Nanobody variants against a mycothiol-dependent enzyme

The target is a maleylpyruvate isomerase family mycothiol-dependent enzyme from Actinomycetota.

Target sequence: MPGRRQTRPPLVLPRTEVLEGIESSLTRFVGLVDSLSEQEWTAPTRCEGWQVRDVAGHVAGLFADVAVGRMRGQGLPEVTARQAAERHDRTPAEVAGELARAGRLCLRVLDGYDDDAWAARAPGGFPGPLRRAVLVLWYELYLHADDVRHALRRSSEHGPGLRASVVHVAETLGLWGWGPATLKLTDLEELPIRGGGPEVTGEPLDFLLTATGRRAPELMGLDKNVNVYREVVS

Starting nanobody, numbered sequentially along the chain: QVQLQESGGGLVQPGGSLRLSCIASGRTSSILKMGWFRQVPGKERTFVSGIWWRSGSTYYVNSVKGRFTISRDRAKNTVYLQMNSLKPEDTAVYYCAALAGSLFLIYWGQGTQVTVSS

Co-folded model of the target and the binder:
Amino acid sequence: MPGRRQTRPPLVLPRTEVLEGIESSLTRFVGLVDSLSEQEWTAPTRCEGWQVRDVAGHVAGLFADVAVGRMRGQGLPEVTARQAAERHDRTPAEVAGELARAGRLCLRVLDGYDDDAWAARAPGGFPGPLRRAVLVLWYELYLHADDVRHALRRSSEHGPGLRASVVHVAETLGLWGWGPATLKLTDLEELPIRGGGPEVTGEPLDFLLTATGRRAPELMGLDKNVNVYREVVS
Amino acid sequence: QVQLQESGGGLVQPGGSLRLSCIASGRTSSILKMGWFRQVPGKERTFVSGIWWRSGSTYYVNSVKGRFTISRDRAKNTVYLQMNSLKPEDTAVYYCAALAGSLFLIYWGQGTQVTVSS
């Protein structure tokens, strides 16, 4: 009943695009992590209380859990904290290796689902269709790779992962009642939220960081309700 | 993993009042926002009001501003919707919702019917 007559998503990405994007983003994240020095590995990040190794450990743990069908509770703080804590004392090479192996297993399992299965309810208690559950994995890869890059004062990557992350966040905002609005972000197609409305302009990364509590909403002329990721307490 | 249970719906005359309650249970420490949505048969579920769980900051759609008040009691894991000056167009099934965790999961209650008619 919930979700049967839900808000139209701004954009539905094709299944093959999402799977190929996850594979590409996994390869890049694995390479990034595998390249890190000890000093880089223990650097603090903009994820409060987490070092680079904790961010990487969470991502590896997420894929490892999904690979063995542990879907319950993903994204909840006690689960993400466990994922990071279990890997806190591992080396970059150990975490990169685990992510590479778990990622391959996840992709193999996901390749077994067709378009009808993607439109259907996700397994394991995830609220919503399988397509959203899978897109979340791509979003996690992109955003947390950017958390690592930010901690190391490296440039952000632009491309399909950023676009996918914006699409995911835009859908979430619409489902939660933010808008109506029309995203007119640089080099992206227009994304109507709740059917479209007042235009939001700017860079897609700025929007993603704003919506995920990493950047102040007023810098894009938006109210604090655009942040769906973390409660801001002042 | 977050369960929501609404109560307080019913039949009321135009101009009347109702107070909806929603109790959250399970893994409630991850709740970021709670809110109320409503749905008329054959139409999309629409947002009514929300509240940031820790700060208590509130948000309303224009059609209910000044008439509806959302509040929460963190000790009881409960969110409330006080609905005053009710109109026939407020007739709907009202759903409690929680936004929780870093994956933007939205958990829903079962719904409670509100009917405003003379």
């Amino acid at each position: 009943m919930p979700g049967r007559r839900q808000t139209r998503p701004p954009l539905v990405l094709p299944r093959t695009e999402v799977l190929e994007g996850i594979e590409s983003s996994l390869t890049r994240f694995v390479g990034l992590v595998d390249s890190l020095s000890e000093q880089e590995w223990t650097a603090p990040t903009r994820c409060e209380g987490w070092q680079v190794r904790d961010v990487a450990g969470h991502v590896a743990g997420l894929f490892a859990d999904v690979a063995v069908g542990r879907m319950r509770g993903q994204g909840l703080p006690e689960v993400t904290a466990r994922q990071a804590a279990e890997r806190h004392d591992r080396t970059p090479a150990e975490v990169a290796g685990e992510l590479a192996r778990a990622g391959r297993l996840c992709l193999r399992v996901l390749d077994g689902y067709d378009d009808d299965a993607w439109a259907a309810r996700a397994p394991g208690g995830f609220p919503g269709p399988l397509r959203r559950a899978v897109l979340v994995l791509w979003y996690e890869l992109y955003l947390h790779a950017d958390d690592v890059r930010h901690a190391l004062r490296r440039s952000s990557e632009h491309g399909p992962g950023l676009r996918a992350s914006v699409v995911h966040v835009a859908e979430t905002l619409g489902l939660w009642g933010w808008g109506p609005a029309t995203l007119k972000l640089t080099d992206l197609e227009e994304l109507p939220i709740r059917g479209g409305g007042p235009e939001v302009t700017g860079e897609p990364l700025d929007f993603l960081l704003t919506a995920t509590g990493r950047r102040a909403p007023e810098l894009m002329g938006l109210d604090k309700n655009v942040n769906v990721y973390r409660e801001v307490v002042s | 993993q977050v369960q929501l249970q609404e109560s307080g719906g019913g039949l009321v005359q135009p101009g009347g009042s109702l107070r909806l309650s929603c109790i959250a249970s399970g893994r409630t420490s991850s709740i970021l926002k709670m809110g109320w949505f409503r749905q008329v048969p054959g139409k999309e579920r629409t947002f009514v009001s929300g509240i940031w769980w820790r700060s208590g900051s509130t948000y309303y759609v224009n059609s209910v501003k000044g008439r509806f008040t959302i509040s929460r009691d963190r000790a009881k894991n409960t969110v409330y919707l006080q609905m005053n000056s009710l109109k026939p167009e407020d007739t709907a099934v009202y759903y409690c919702a929680a936004l929780a965790g870093s994956l933007f999961l939205i958990y829903w209650g079962q719904g409670t019917q509100v009917t405003v008619s003379s």

All structures and binding changes described here are computed predictions, not experimental observations.

The first variant carries Y59I in the binder's CDR2, where the tyrosine rests against target N225. Does this change tighten or loosen the modelled complex?

Prediction: It tightens the complex. I59 keeps target N225 and adds G177, although binder K33 and S57 lose hydrogen bonds. A compact, branched side chain may fit better here. This variant becomes the parent.

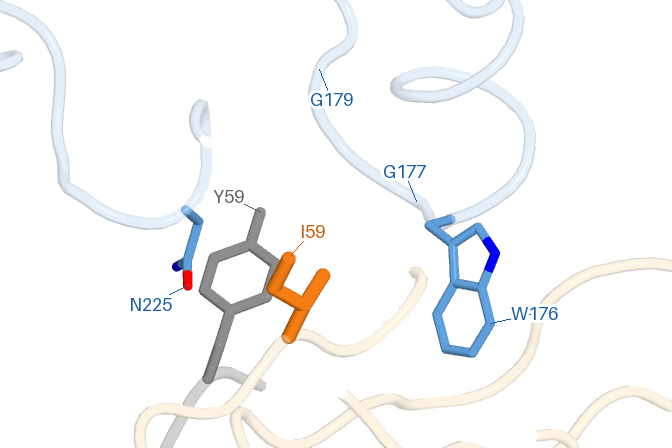
Y59I near target G177 and N225, with the old side chain gray, the new one orange and target residues blue. Here and below, any dashes link polar atoms that lie close in one sampled model; some don't hold up in repeat predictions, and the text doesn't count them.

R27Y+S102L replaces a CDR1 arginine salt-bridged to target E78 and a CDR3 serine that hydrogen-bonds to target G75 and touches Y229. Is the effect on predicted affinity positive, negative, or null?

Prediction: Negative. Y27 hydrogen-bonds to target E78 and L102 reaches target T80, but the salt bridge and the serine's side-chain bond disappear, as do binder S55's bonds to target E231. Either change could be responsible.

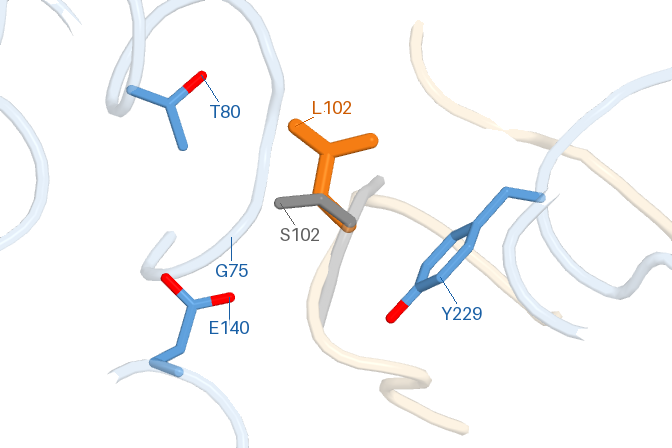
S102L with target G75, T80 and Y229.

W52Y+L103Q alters CDR2's W52, which contacts target N225, N227, R230 and E231, and CDR3's L103, which lies against target Q74, G75, V136 and E140. How does modelled recognition of the target respond?

Prediction: Recognition suffers. Q103 adds hydrogen bonds to target G75 and E140, while Y52 loses target N227, R230 and the hydrogen bond to N225. Lost packing or the cost of burying an amide may outweigh the gains.

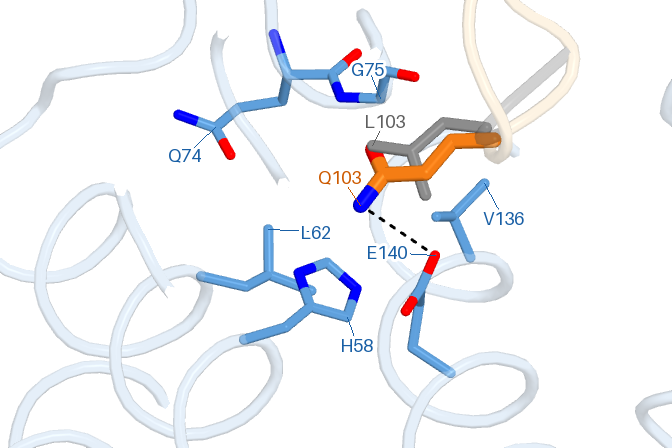
L103Q with target G75, V136 and E140.

G35P+R54K changes a CDR1 glycine that grazes target W176 and a CDR2 arginine that rests on target E231 and bonds to it through the backbone. Does the computed complex tighten or loosen?

Prediction: It loosens greatly, and no reliable binding arrangement emerges. Proline might distort the strand around binder position 35, but the two changes cannot be separated.

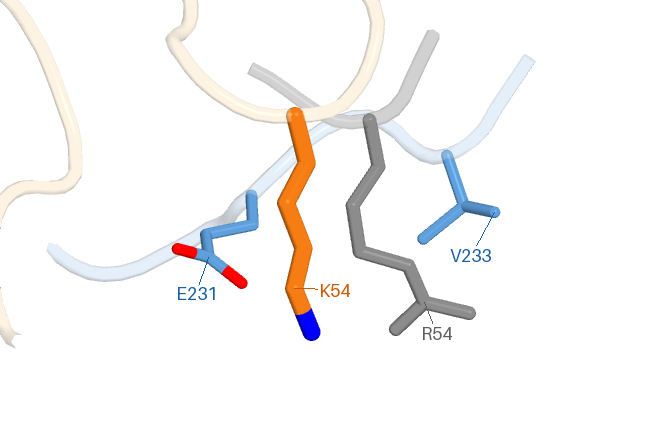
R54K with target E231 and V233.

L32F enlarges a CDR1 leucine that leans on target Y229. Is the expected effect on affinity positive, negative, or null?

Prediction: Essentially null, so the parent stays. F32 still meets target Y229, and elsewhere binder K33 gains a hydrogen bond while S55 loses its own. Either hydrophobic side chain seems adequate.

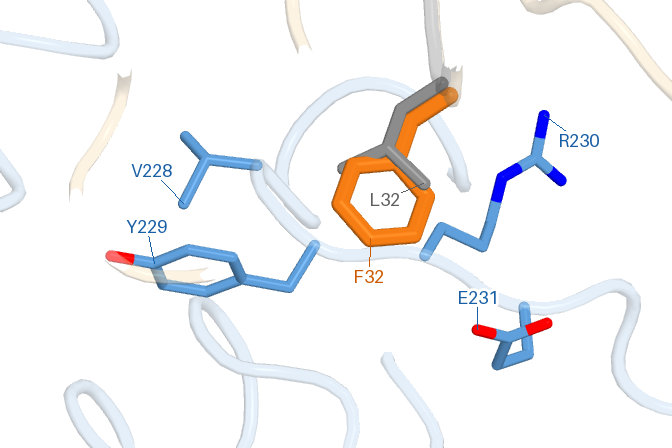
L32F with target Y229 and its neighbours.

G101L adds a side chain in CDR3, where the glycine only brushes target G75, L76 and Y229. What happens to predicted recognition?

Prediction: Recognition suffers severely, and the binder cannot be placed with confidence. The glycine may occupy a space too narrow for leucine, or permit a bend the loop needs.

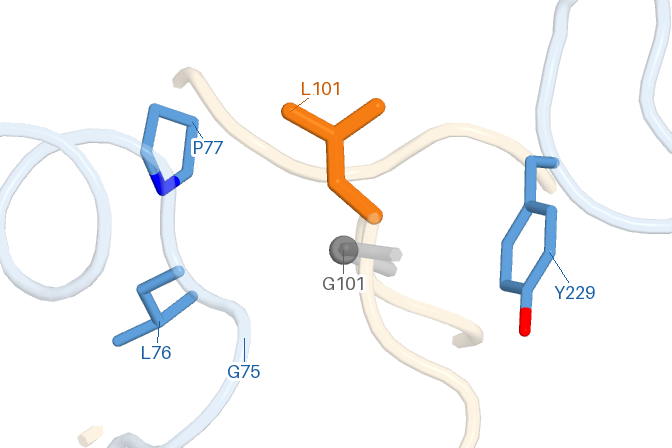
G101L with target G75, L76, P77 and Y229.

S30G removes a CDR1 side chain that sits against target P77. In the model, does this tighten or loosen the complex?

Prediction: It tightens the complex. G30 hardly reaches target P77, so contacts do not explain the gain, though glycine may let the loop relax. The parent is now Y59I+S30G.

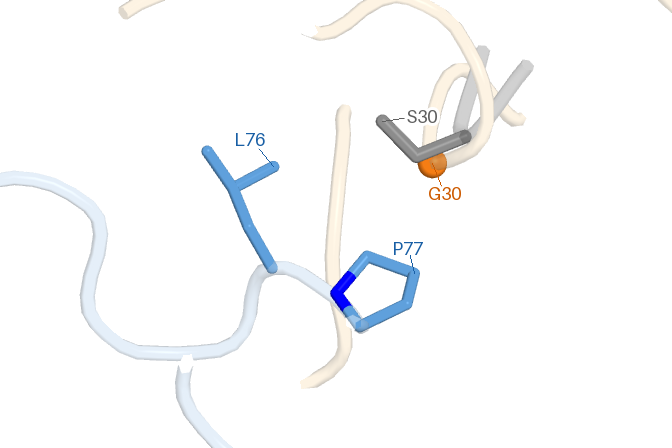
S30G with target L76 and P77.

G101Y puts an aromatic ring at the CDR3 glycine that skims target G75, L76 and Y229. Is the effect on computed affinity positive, negative, or null?

Prediction: Strongly negative. Y101 contacts target P77 and Y229, but binder S102 loses its backbone-to-backbone bond with target G75 and its contact with Y229. Together with G101L, this suggests that bulk here displaces the loop.

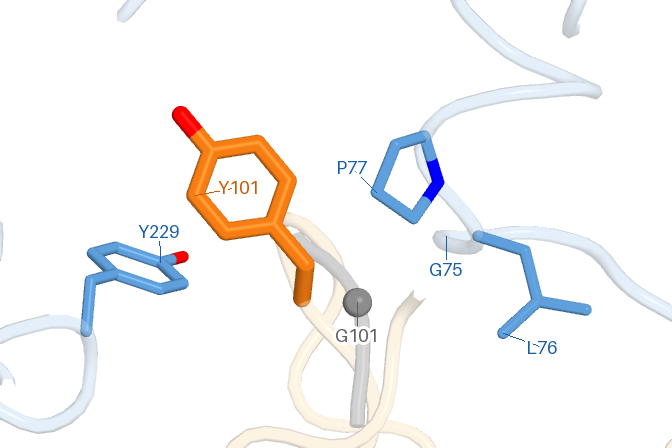
G101Y with target G75, P77 and Y229.

T58P+L103K replaces a CDR2 threonine whose backbone bonds to target N225, and the CDR3 leucine beside target V136 and E140. How does the binder's predicted recognition fare?

Prediction: Recognition suffers. K103 forms a salt bridge with target E140, but binder P58 makes no lasting contact. Proline's backbone constraints or the partial burial of lysine's charge could account for the loss.

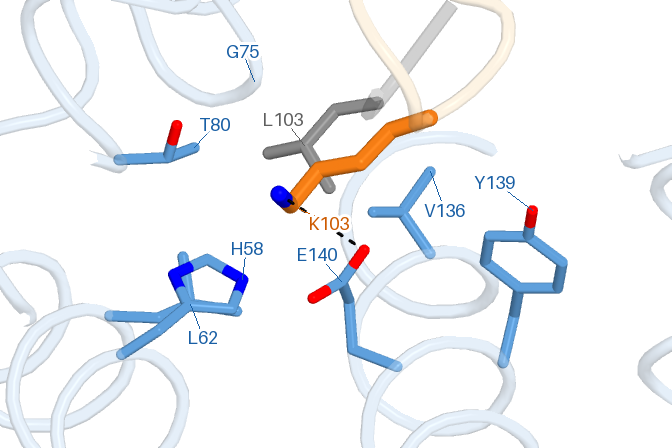
L103K with target H58, L62, V136 and E140.

G35D introduces an acid at the CDR1 glycine lying just within reach of target W176. Does the modelled complex tighten or loosen?

Prediction: It loosens greatly, leaving no dependable bound structure. G35P+R54K fares similarly, so binder position 35 may have little room beside the target's tryptophan, and a buried charge would add to the cost.

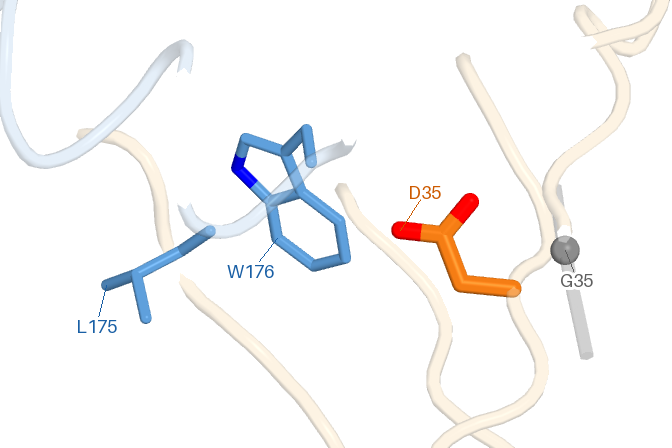
G35D with target L175 and W176.

I59R exchanges the CDR2 isoleucine resting on target G177 for a long, charged residue. Is the predicted effect on affinity positive, negative, or null?

Prediction: Negative. R59 trades that packing for a hydrogen bond to the backbone of target G177. Since isoleucine also outperforms tyrosine, this spot appears to prefer a compact nonpolar group.

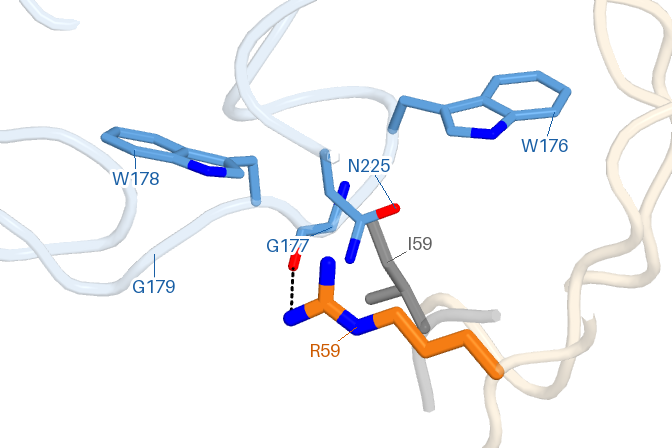
I59R with target G177 and N225.

S29D places a charge on a CDR1 position that makes only glancing contact with target P77. What does this do to modelled recognition?

Prediction: Recognition looks essentially the same, and the change is not kept. D29 remains at the fringe of target P77, where its charge probably stays in water.

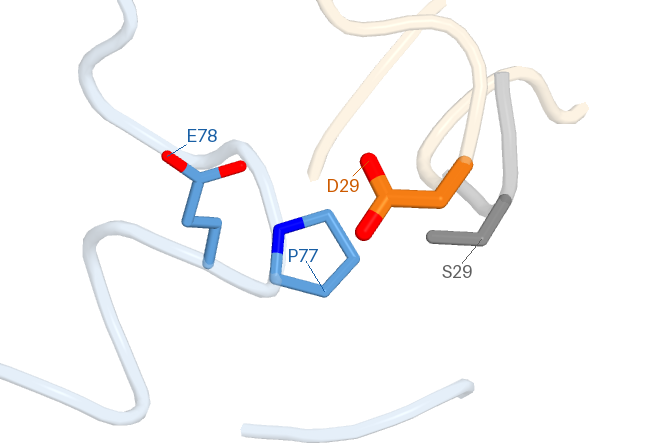
S29D with target P77 and E78.

A100P replaces a CDR3 alanine in faint contact with target L76. Does the computed complex become tighter or looser?

Prediction: Much looser. P100 sits more fully against target L76, but binder L105 loses target P127. Proline's restricted backbone may reshape CDR3, although the contact changes alone hardly explain so large a loss.

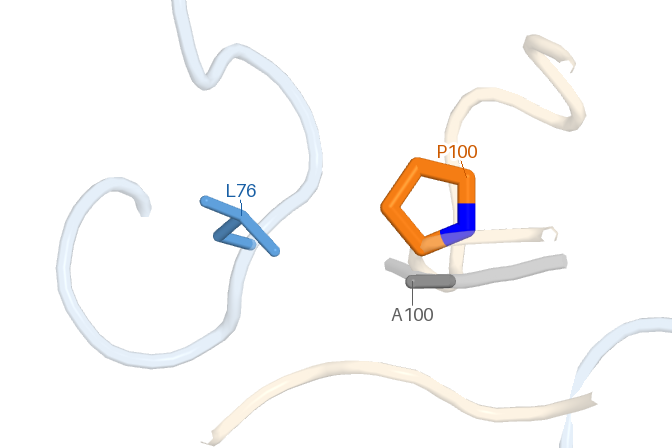
A100P with target L76.

G30S+S55T restores serine at the CDR1 glycine grazing target P77, and adds a methyl group to the CDR2 serine hydrogen-bonded to target E231. Is the effect on expected affinity positive, negative, or null?

Prediction: Negative. S30 again rests on target P77, while T55 keeps the side-chain bond to target E231 but loses the backbone one. Undoing S30G plausibly contributes, and the effect of S55T alone is unknown.

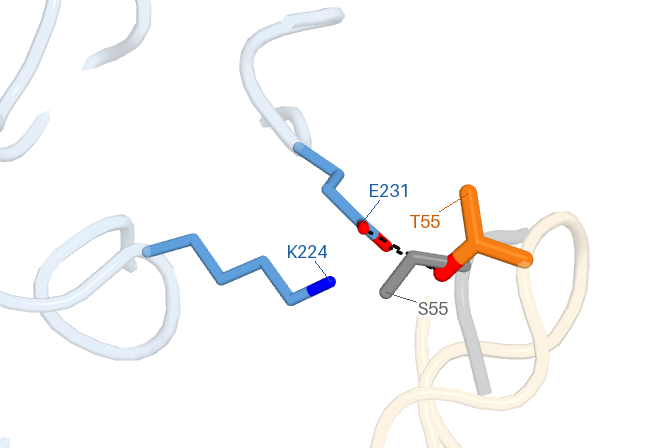
S55T with target K224 and E231.

W52R+L103V swaps the CDR2 tryptophan lying across target N227, V228, R230 and E231, and shortens the CDR3 leucine touching target Q74, G75, V136 and E140. How is predicted recognition affected?

Prediction: Recognition improves greatly. R52 forms a salt bridge with target E231 and bonds to the backbone of N227. V103 settles against target V136, Y139 and E140, and its backbone bonds to H168. Charge pairing and a snugger CDR3 fit may both help, but neither change is tested alone. Both join the parent.

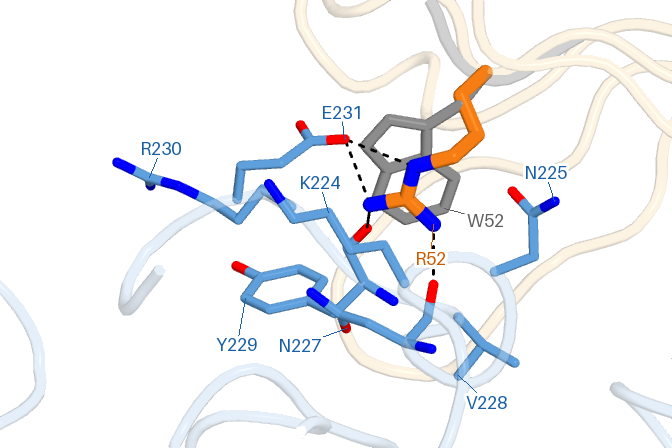
W52R with target N225, N227 and E231.

L105W enlarges a CDR3 leucine nestled among target G73, L76, F126 and P127. Does it tighten or loosen the modelled complex?

Prediction: It loosens the complex. W105 keeps target F126 and P127 but exchanges G73 and L76 for R132 and A133, and binder Q1 loses its bond to target G125. Leucine seems better sized to bridge the two target loops.

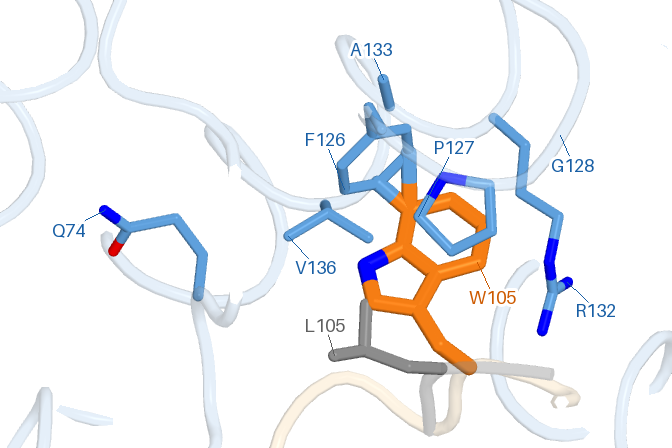
L105W with target F126, P127, R132 and A133.

S57I replaces a CDR2 serine that hydrogen-bonds to target N225. Is the computed effect on affinity positive, negative, or null?

Prediction: About null, and the parent is retained. I57 gives up the bond and rests against target K224, apparently an even trade.

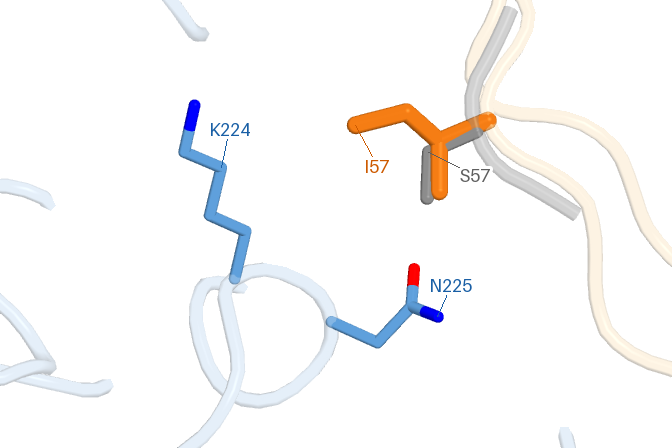
S57I with target K224 and N225.

The best design overall is S30G+W52R+Y59I+L103V, predicted to bind far better than the starting nanobody, with a confidently modelled interface.

Its sequence: QVQLQESGGGLVQPGGSLRLSCIASGRTSGILKMGWFRQVPGKERTFVSGIRWRSGSTIYVNSVKGRFTISRDRAKNTVYLQMNSLKPEDTAVYYCAALAGSVFLIYWGQGTQVTVSS

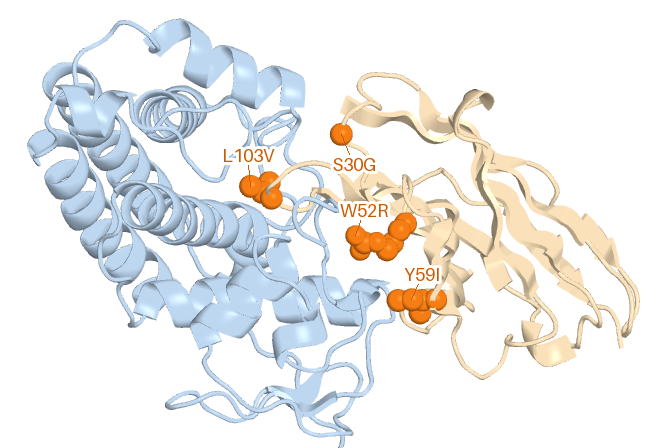
The final complex, with the target pale blue, the binder pale orange and side chains that differ from the start as orange spheres.

Against this target, the predictions favor a largely hydrophobic CDR3 with closely fitted side chains. Binder V103 meets target V136, Y139 and E140, the aromatic F104 sits among target Y139, H168, T172, V228 and Y229, and L105 spans target L76 and P127. Binder S102 supplies hydrogen bonds to target G75. Binder F37, F47, A97 and L99 form a nonpolar surface around target W176, although these four and F104 are never varied.

In CDR2, the predictions favor arginine at 52 facing target E231, at least when paired with V103, a serine at 55 bonding to the same glutamate, and a compact hydrophobe at 59. In CDR1 they favor glycine at 30, while binder positions 29, 32 and 57 tolerate the changes tried without benefit. They argue against bulk at binder 101, tryptophan at 105, proline at 100, arginine at 59 and replacing G35, and against assuming that an added hydrogen bond or salt bridge is enough to improve a design.